# A nanobody against a YCII-related domain-containing protein

The starting nanobody lies along a helix of its target, a YCII-related domain-containing protein from Alphaproteobacteria. Every structure and effect described here comes from computational prediction of the interface, not from measurement.

Target sequence: MKYGLFIYEDESLYGLDEAGPKIQEIVGKHMAFSQELGEACTGGAGLMSTATATTVRKSGGKKTVHDGPFAEAREQLGGFYLIEAADIDEAIEIAKKVPILQDGAIEIRPLVGE

Starting nanobody: QVQLVESGGGMVQPGGSLRLSCAASGFTVGDYYMSWVRRAPGKGPEWVSTISDKDGNADYADSVKGRFTISRDNAKNTLYLQMNSLKPEDTALYYCAKLTLDESGFSFYWGQGTQVTVSS

The two are predicted to dock like this:
Amino acid sequence: MKYGLFIYEDESLYGLDEAGPKIQEIVGKHMAFSQELGEACTGGAGLMSTATATTVRKSGGKKTVHDGPFAEAREQLGGFYLIEAADIDEAIEIAKKVPILQDGAIEIRPLVGE
Amino acid sequence: QVQLVESGGGMVQPGGSLRLSCAASGFTVGDYYMSWVRRAPGKGPEWVSTISDKDGNADYADSVKGRFTISRDNAKNTLYLQMNSLKPEDTALYYCAKLTLDESGFSFYWGQGTQVTVSS
């Protein structure tokens, strides 16, 4: 079965100058995680900051375009993995290994068409 | 094609030192984030250190901070890990890794690793 793992973090941790968690640490930890995941990883990407985001919203039958992310939250979507797992219990165990430097969440979603 | 060949491992007593090398071909080490990752017996992979693709800024796992130093030599196209004050807990197979981050996803490359054994 295929699952999406959607990674939410407070991206300001990386913008707090040299004093906060460093990009080198998170990059390296994702390299280690990806090695462990191996062929179970079928896709994924890191996302640039929400400063580069654009939101298209349909409301009341009309579409509008706004700079910035859709969600106004401290923790924002920062990346994702697509994985192959036998069931949700295995997907949960994989998600527990996803690197998060401080506060954050991994949202697990089965893919449509399984 | 991209190849990474780790070397410099061996047996050493606690408190000893080793210098690991990672010879790269197919790319320039200074253009990419490069990491050392280790796998201890019966454990999953553990991040050790990463050096950035720009200023050569580095970061380390807390367990190795102050003891290990990552560096690179762009002329020799080689990544290094200087390991000092080695402990039995540092016993592991050490891999160097290259990451390319692009809009189509991650591209990860690593070698077969070099064994480090710290025992008295």
């Amino acid at each position: 079965m295929k699952y999406g793992l959607f990674i939410y973090e407070d991206e300001s941790l990386y913008g707090l100058d040299e004093a906060g968690p460093k990009i080198q640490e998170i990059v390296g930890k994702h390299m280690a995680f990806s090695q462990e995941l191996g062929e179970a990883c079928t896709g994924g990407a890191g996302l640039m900051s929400t400063a580069t985001a654009t939101t298209v919203r349909k409301s009341g039958g009309k579409k509008t375009v706004h700079d910035g992310p859709f969600a106004e939250a401290r923790e924002q979507l920062g990346g994702f993995y697509l994985i192959e797992a036998a069931d949700i219990d295995e997907a949960i165990e994989i998600a527990k290994k996803v690197p998060i430097l401080q506060d954050g969440a991994i949202e697990i979603r089965p893919l449509v068409g399984e | 094609q991209v190849q990474l060949v780790e070397s410099g491992g061996g047996m050493v007593q606690p408190g000893g030192s080793l210098r690991l090398s990672c010879a790269a071909s197919g790319f320039t080490v200074g253009d990419y984030y490069m990491s050392w990752v280790r796998r201890a017996p019966g454990k999953g992979p553990e991040w050790v250190s990463t050096i950035s693709d720009k200023d050569g800024n580095a970061d380390y796992a807390d367990s190795v901070k102050g003891r290990f130093t990552i560096s690179r030599d762009n002329a020799k196209n080689t990544l290094y890990l200087q390991m000092n004050s080695l402990k039995p807990e540092d016993t592991a197979l050490y891999y160097c890794a290259k990451l390319t981050l692009d809009e189509s996803g991650f591209s990860f490359y690593w070698g077969q690793g070099t064994q480090v054994t710290v025992s008295s």

Numbering is sequential along each chain and follows no antibody scheme. The binder's framework residues Val37, Pro45, Trp47 and Trp110 cover the target helix between Glu25 and Glu36. CDR2 gathers around target Gln24, and Tyr33 of CDR1 rests on target Val27. In CDR3, Leu99 and Phe108 meet target Met31, while Phe106 reaches target Gly44, Ala45 and Tyr81.

Each variant is compared with the parent sequence, the best design up to that point.

## Ala58→Thr

Binder Ala58, in CDR2, only grazes target Gln24. With threonine here, predicted affinity is essentially unchanged, and the parent sequence stays. The new residue is just as peripheral, which probably explains the indifference, although binder Trp110 picks up a contact with target Ser34.

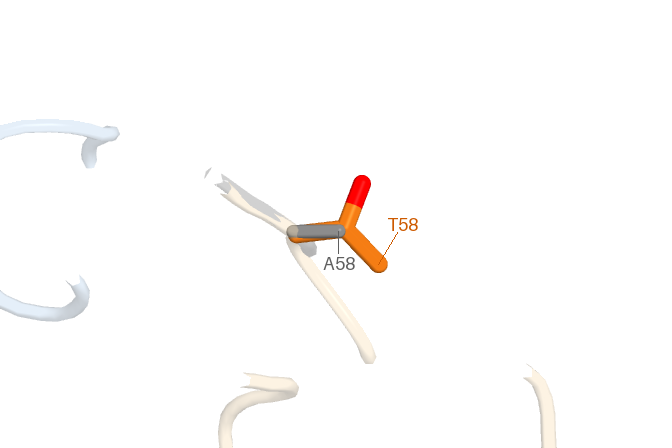
Ala58→Thr, with the old side chain gray and the new one orange; target residues, blue in close-ups, are too distant to appear here. Each close-up shows one of several predicted models, with close polar atoms joined by dashes; a bond that most other predictions lack is treated as absent in the text.

## Thr50→Val

Thr50 of CDR2 lies against target Gln24 and hydrogen-bonds to its backbone. Valine is predicted to weaken binding greatly and is not kept. The complex can no longer be modelled reliably. Since valine has nearly the same shape but lacks the hydroxyl, polarity appears to matter here.

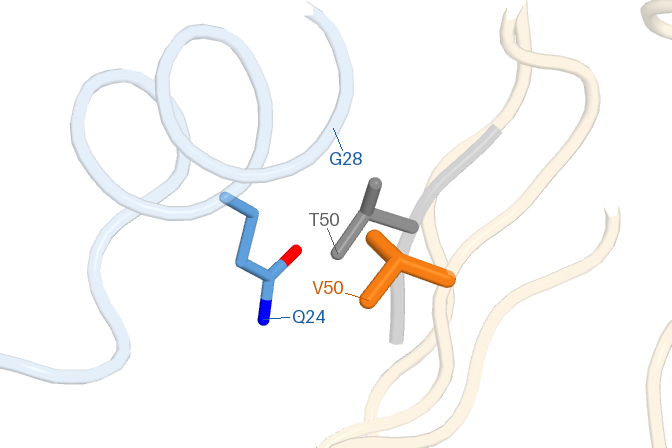
Thr50→Val beside target Gln24 and Gly28.

## Asp59→Glu

Binder Asp59 contacts target Gln24, with its negative charge close to that of target Glu25. The glutamate variant ranks higher and becomes the parent sequence. Glu59 meets target Lys22 and Gln24, and binder Ser52 gains a hydrogen bond to that glutamine. The extra methylene plausibly lets the carboxylate move away from its like-charged neighbour.

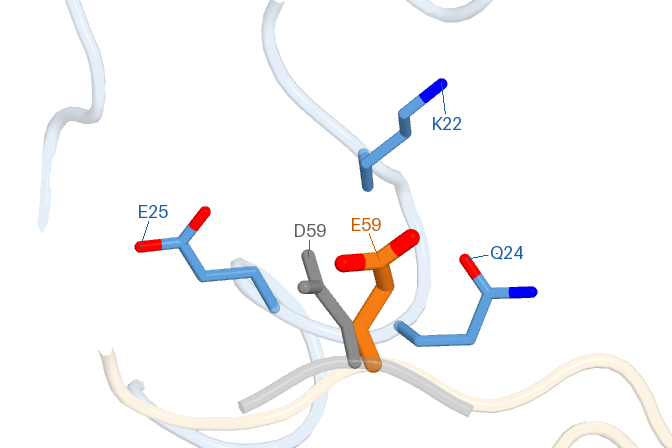
Asp59→Glu with target Lys22, Gln24 and Glu25.

## Phe108→Val

In CDR3, the ring of Phe108 rests against target Met31 and Ser34. Predicted affinity rises with valine, and the change is carried forward.

Val108 retains only the methionine contact, but the wider interface shifts. Binder Ser35 now meets target Met31, binder Arg39 hydrogen-bonds to target Gln35, and the backbone of binder Ala58 bonds to target Gln24. Binder Thr50 and Ser52 lose their hydrogen bonds to Gln24, and Glu59 leaves target Lys22. A compact side chain may allow a better overall seat on the helix.

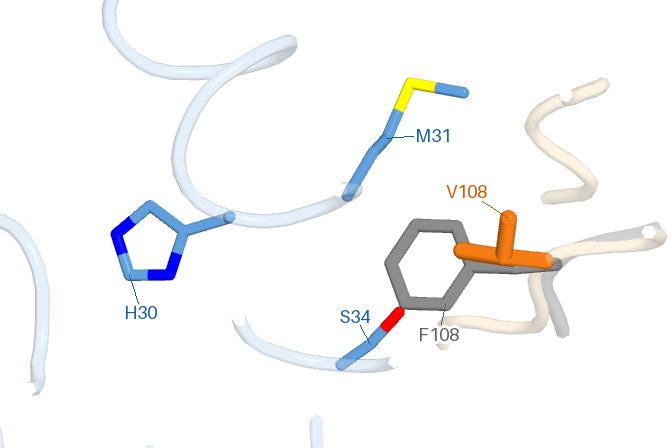
Phe108→Val with target His30, Met31 and Ser34.

## Val108→Ala

This change trims two methyl groups from binder Val108, which leans on target Met31. It is expected to reduce affinity sharply, so valine stays. Alanine scarcely reaches the methionine, and the bond from binder Arg39 to target Gln35 disappears. The position seems to need enough nonpolar volume to span the gap.

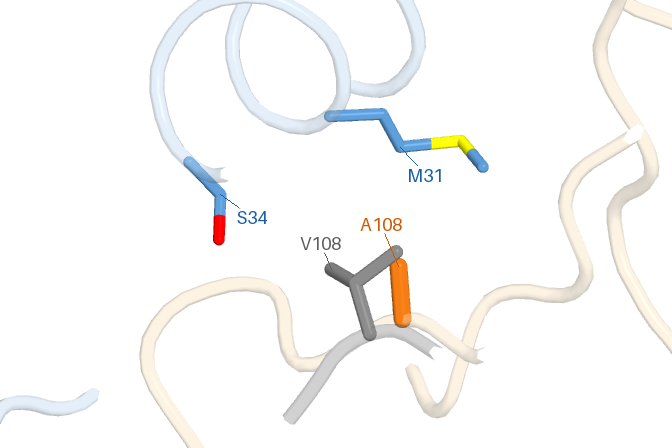
Val108→Ala near target Met31 and Ser34.

## Tyr33→Lys + Asp55→Val + Ala58→Leu

In the parent sequence, Tyr33 covers target Val27 and hydrogen-bonds to the backbone of target Glu18. Binder Asp55 brushes target Ala19, and the Ala58 backbone bonds to target Gln24. The combined variant ranks far lower and is dropped. It has no dependable placement on the target. Loss of the aromatic ring is a possible cause, but the changes cannot be separated.

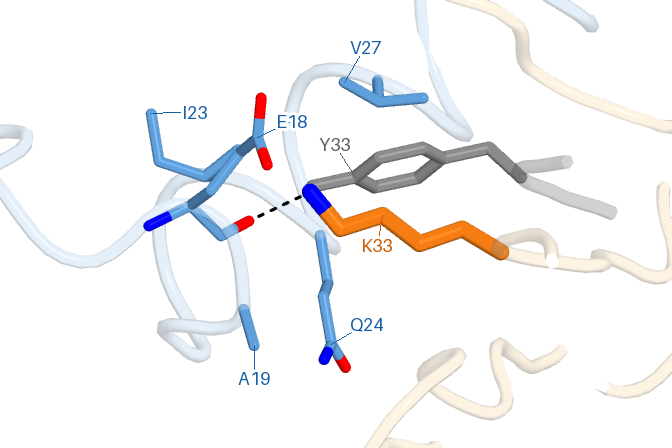
Tyr33→Lys with target Glu18, Ile23, Gln24 and Val27.

## Asn57→Ser

Binder Asn57 makes only light contact with target Ala19 and Gln24. The predicted effect of serine is neutral, and it is not adopted. Ser57 forms a hydrogen bond to Gln24 as binder Ala58 loses its own, so the two may cancel.

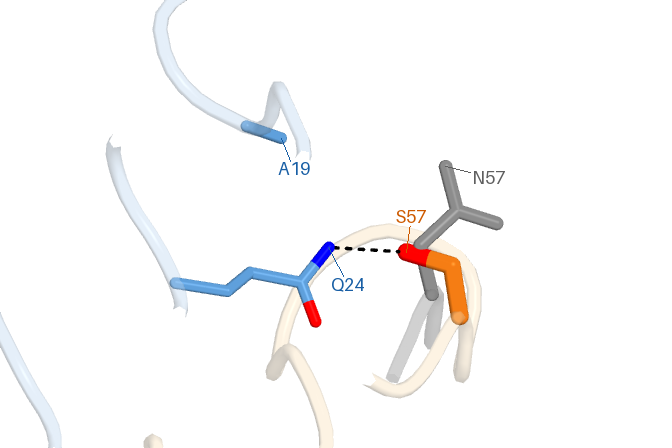
Asn57→Ser beside target Ala19 and Gln24.

## Ser104→Arg

Ser104 of CDR3 sits at the rim, just within reach of target Gly44. The arginine variant ranks level with the parent sequence, which is retained. Arg104 merely skims target Gly43 and Gly44, suggesting that its length and charge find no partner.

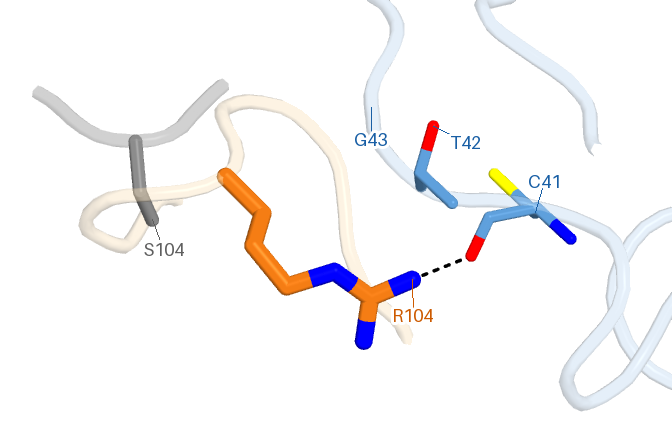
Ser104→Arg near target Cys41, Thr42 and Gly43.

## Lys54→Arg

Binder Lys54 forms a salt bridge with target Glu18. Arginine leaves predicted affinity about where it was, and lysine remains. The bridge gives way to glancing contacts with target Glu18 and Ala19. Perhaps a nearby positive charge serves as well as the exact pairing.

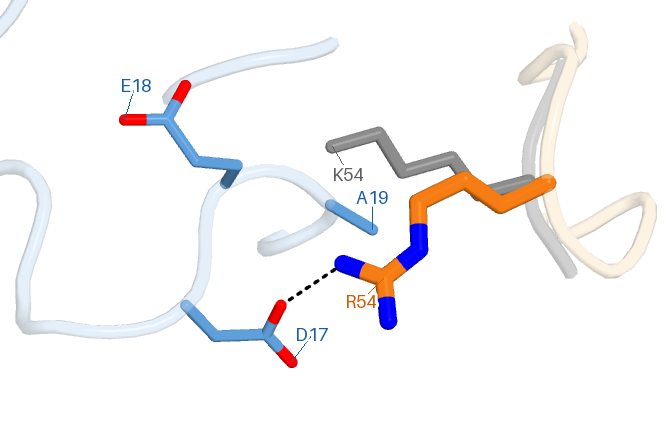
Lys54→Arg with target Asp17, Glu18 and Ala19.

## Ser52→Lys

The small binder residue Ser52 sits directly against target Gln24. The predicted effect of lysine is strongly negative, and serine is kept. No trustworthy binding geometry emerges, possibly because a long, charged chain cannot fit where CDR2 approaches the helix so closely.

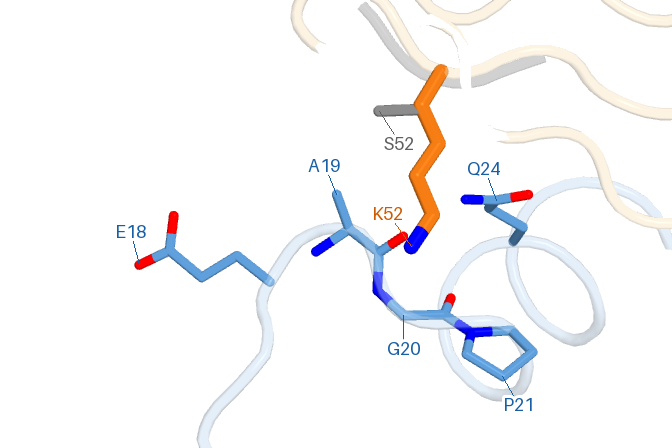
Ser52→Lys, laid onto the parent's pose, with target Glu18 through Pro21 and Gln24.

## Asn57→Ile

Here a branched hydrocarbon replaces binder Asn57, on the fringe of target Ala19 and Gln24. No appreciable change in affinity is expected, and the parent sequence stands. Ile57 fits more closely against both and bonds to Gln24 through its backbone. However, binder Ala58 and Glu59 lose their backbone bonds to that residue, which may offset the gain.

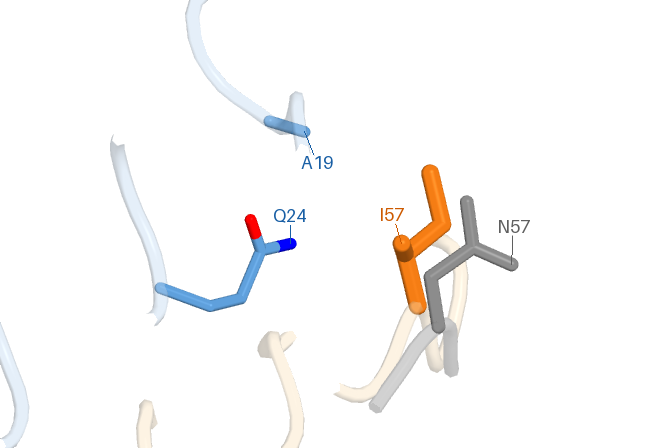
Asn57→Ile beside target Ala19 and Gln24.

## Tyr33→His + Thr50→Tyr + Lys98→Phe

Binder Tyr33 engages target Glu18 and Val27, Thr50 adjoins target Gln24, and Lys98 of CDR3 grazes target Met31. Predicted affinity falls steeply with these changes, and none is kept. The modelled arrangement is too uncertain to interpret. A large ring at position 50 could crowd the helix, though either other change could contribute.

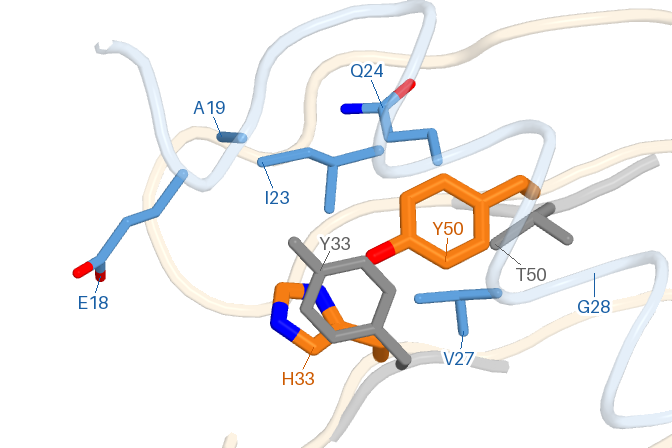
Tyr33→His + Thr50→Tyr with target Glu18, Gln24, Val27 and Gly28.

## Asp55→Arg + Asn57→Thr + Glu59→Pro

In CDR2, Asp55 lightly touches target Ala19, as does Asn57, which also brushes target Gln24. Binder Glu59 contacts target Pro21 and Gln24, making a backbone hydrogen bond to the latter. Together the changes are predicted to strengthen binding, and this variant becomes the parent sequence.

Arg55 forms a salt bridge with target Asp17 and lies against Ala19. Thr57 makes a backbone bond to target Gln24 as binder Ala58 loses one, and Pro59 nestles against target Pro21, Gln24 and Glu25. Binder Thr50 also gains contact with target Gly28, and Lys54 with target Ala19. Removing two negative charges and adding a positive one plausibly suits this acidic surface, but no single change can take the credit.

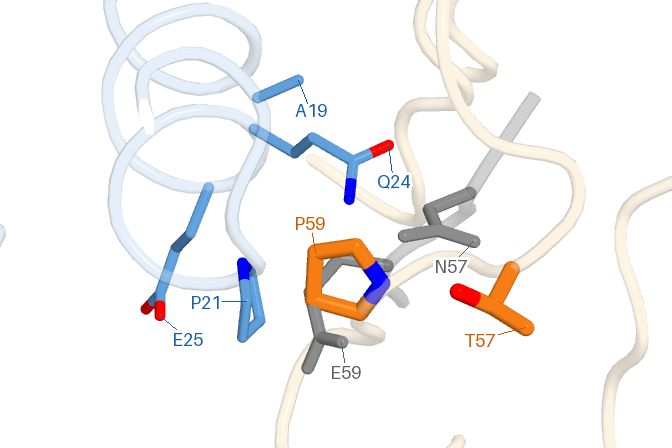
Asn57→Thr + Glu59→Pro with target Ala19, Pro21, Gln24 and Glu25.

## Pro59→Ile

Binder Pro59 meets target Pro21, Gln24 and Glu25. The isoleucine variant ranks lower, so proline stays. Ile59 has the same partners, but binder Thr50 loses contact with target Gln24 and Gly28, and Lys54 with target Ala19. Proline's rigid ring may help position the rest of CDR2.

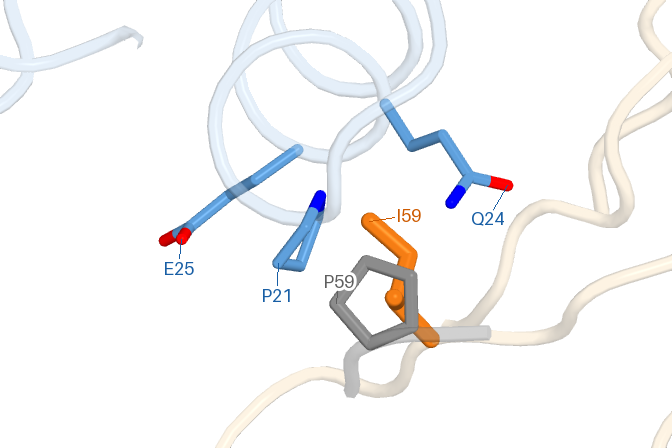
Pro59→Ile with target Pro21, Gln24 and Glu25.

## Tyr33→Ile + Thr50→Gln + Leu99→Tyr

These binder positions line the helix: Tyr33 against target Gln24 and Val27, Thr50 against Gln24 and Gly28, and Leu99 against Met31. The combination is expected to reduce affinity greatly and is set aside. Its position on the target is unresolved, so contacts cannot show which change is responsible.

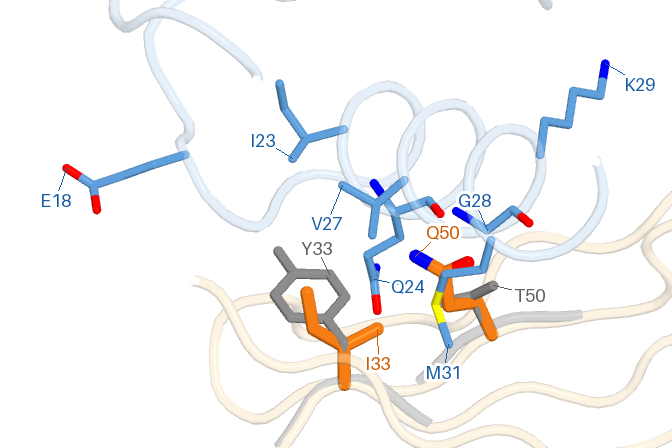
Tyr33→Ile + Thr50→Gln, laid onto the parent's pose, with target Gln24, Val27, Gly28 and Met31.

## Val108→Tyr

An aromatic ring replaces binder Val108, whose partner is target Met31. Predicted affinity falls a long way, and valine is retained. Tyr108 reaches target Met31 and Ser34, binder Tyr33 gains target Ile23, and Thr50 bonds to the backbone of target Gln24. Meanwhile binder Arg39, Thr50 and Phe106 lose their links to target Gln35, Gly28 and His30, respectively. As with phenylalanine, the bulk probably disturbs how the nanobody sits.

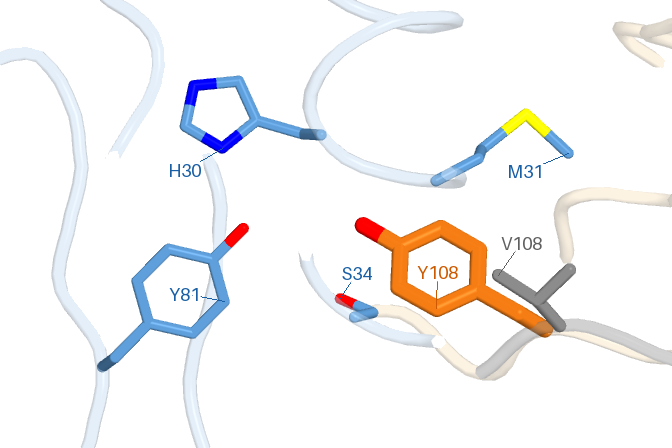
Val108→Tyr with target His30, Met31, Ser34 and Tyr81.

## Thr50→Gln

Binder Thr50, which faces target Gln24 and Gly28, now changes to glutamine alone. The variant ranks far lower and is not carried forward. Gln50 still touches Gln24 and hydrogen-bonds to the Gly28 backbone, but binder Tyr33 loses target Gln24 and Pro59 loses target Pro21. Polarity is apparently not enough, since a longer chain may displace its neighbours.

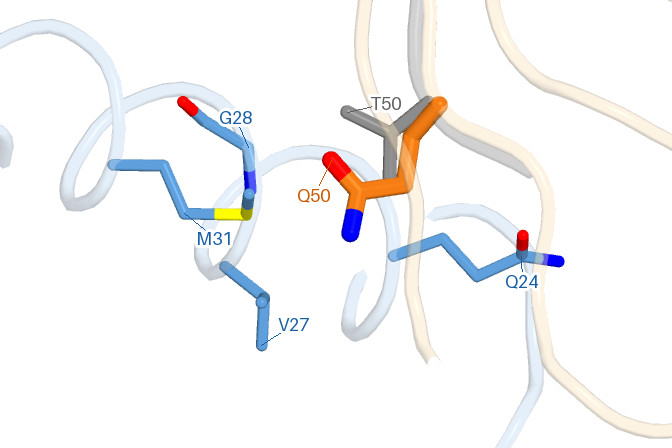
Thr50→Gln with target Gln24, Val27, Gly28 and Met31.

## Thr57→Phe

Binder Thr57 bonds to target Gln24 through its backbone. Phenylalanine is predicted to weaken binding, so threonine remains. Phe57 preserves that bond and adds a contact with target Pro21, so the contacts do not explain the decline.

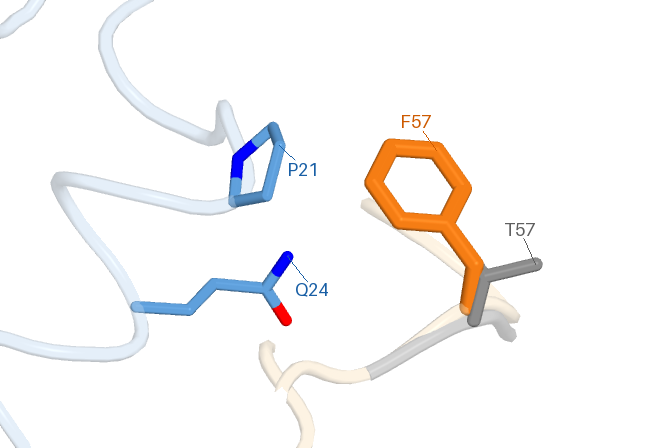
Thr57→Phe beside target Pro21 and Gln24.

## The final design

The best design carries Asp55→Arg + Asn57→Thr + Asp59→Pro + Phe108→Val relative to the start. It ranks far higher than the starting nanobody, and its interface is predicted with confidence.

Final sequence: QVQLVESGGGMVQPGGSLRLSCAASGFTVGDYYMSWVRRAPGKGPEWVSTISDKRGTAPYADSVKGRFTISRDNAKNTLYLQMNSLKPEDTALYYCAKLTLDESGFSVYWGQGTQVTVSS

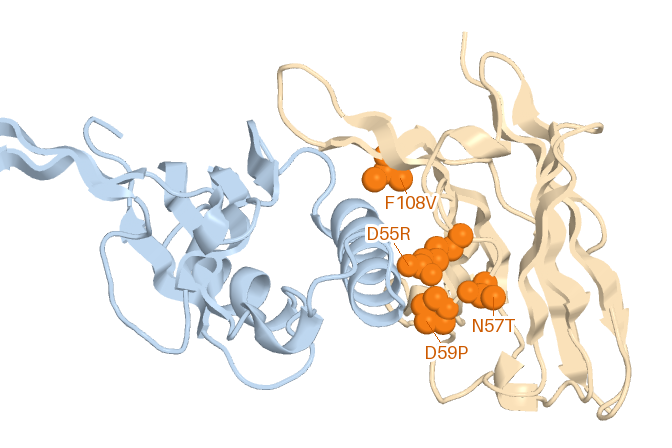
The whole final complex, with the target pale blue, the binder pale orange and the side chains that differ from the start as orange spheres.

## What this target wants from a binder

The predictions favor a close fit along the target helix, centred on Gln24 and Met31. Binder Val37, Pro45 and Trp47 provide a nonpolar bed, Tyr33 covers target Val27, and Arg39 bonds to target Gln35, although none of these is tested alone. Binder Ser35, Leu99, Phe106, Val108 and Trp110 surround target Met31. At position 108, a medium-sized aliphatic side chain is favored over both alanine and aromatic rings.

Around target Gln24, the preferred binder residues are the small, polar Thr50 and Ser52, with proline at 59. The favored CDR2 also presents Lys54 and Arg55 to target Glu18 and Asp17 and avoids aspartate next to target Glu25. Binder position 57 accepts several modest side chains but disfavors phenylalanine, while the single changes at 58 and 104 make little difference.

The predictions argue most strongly against lengthening binder residue 50 or removing its hydroxyl, placing lysine at 52, and using alanine or tyrosine at 108. An added local contact is not expected to enhance affinity by itself, particularly when neighbouring residues lose theirs.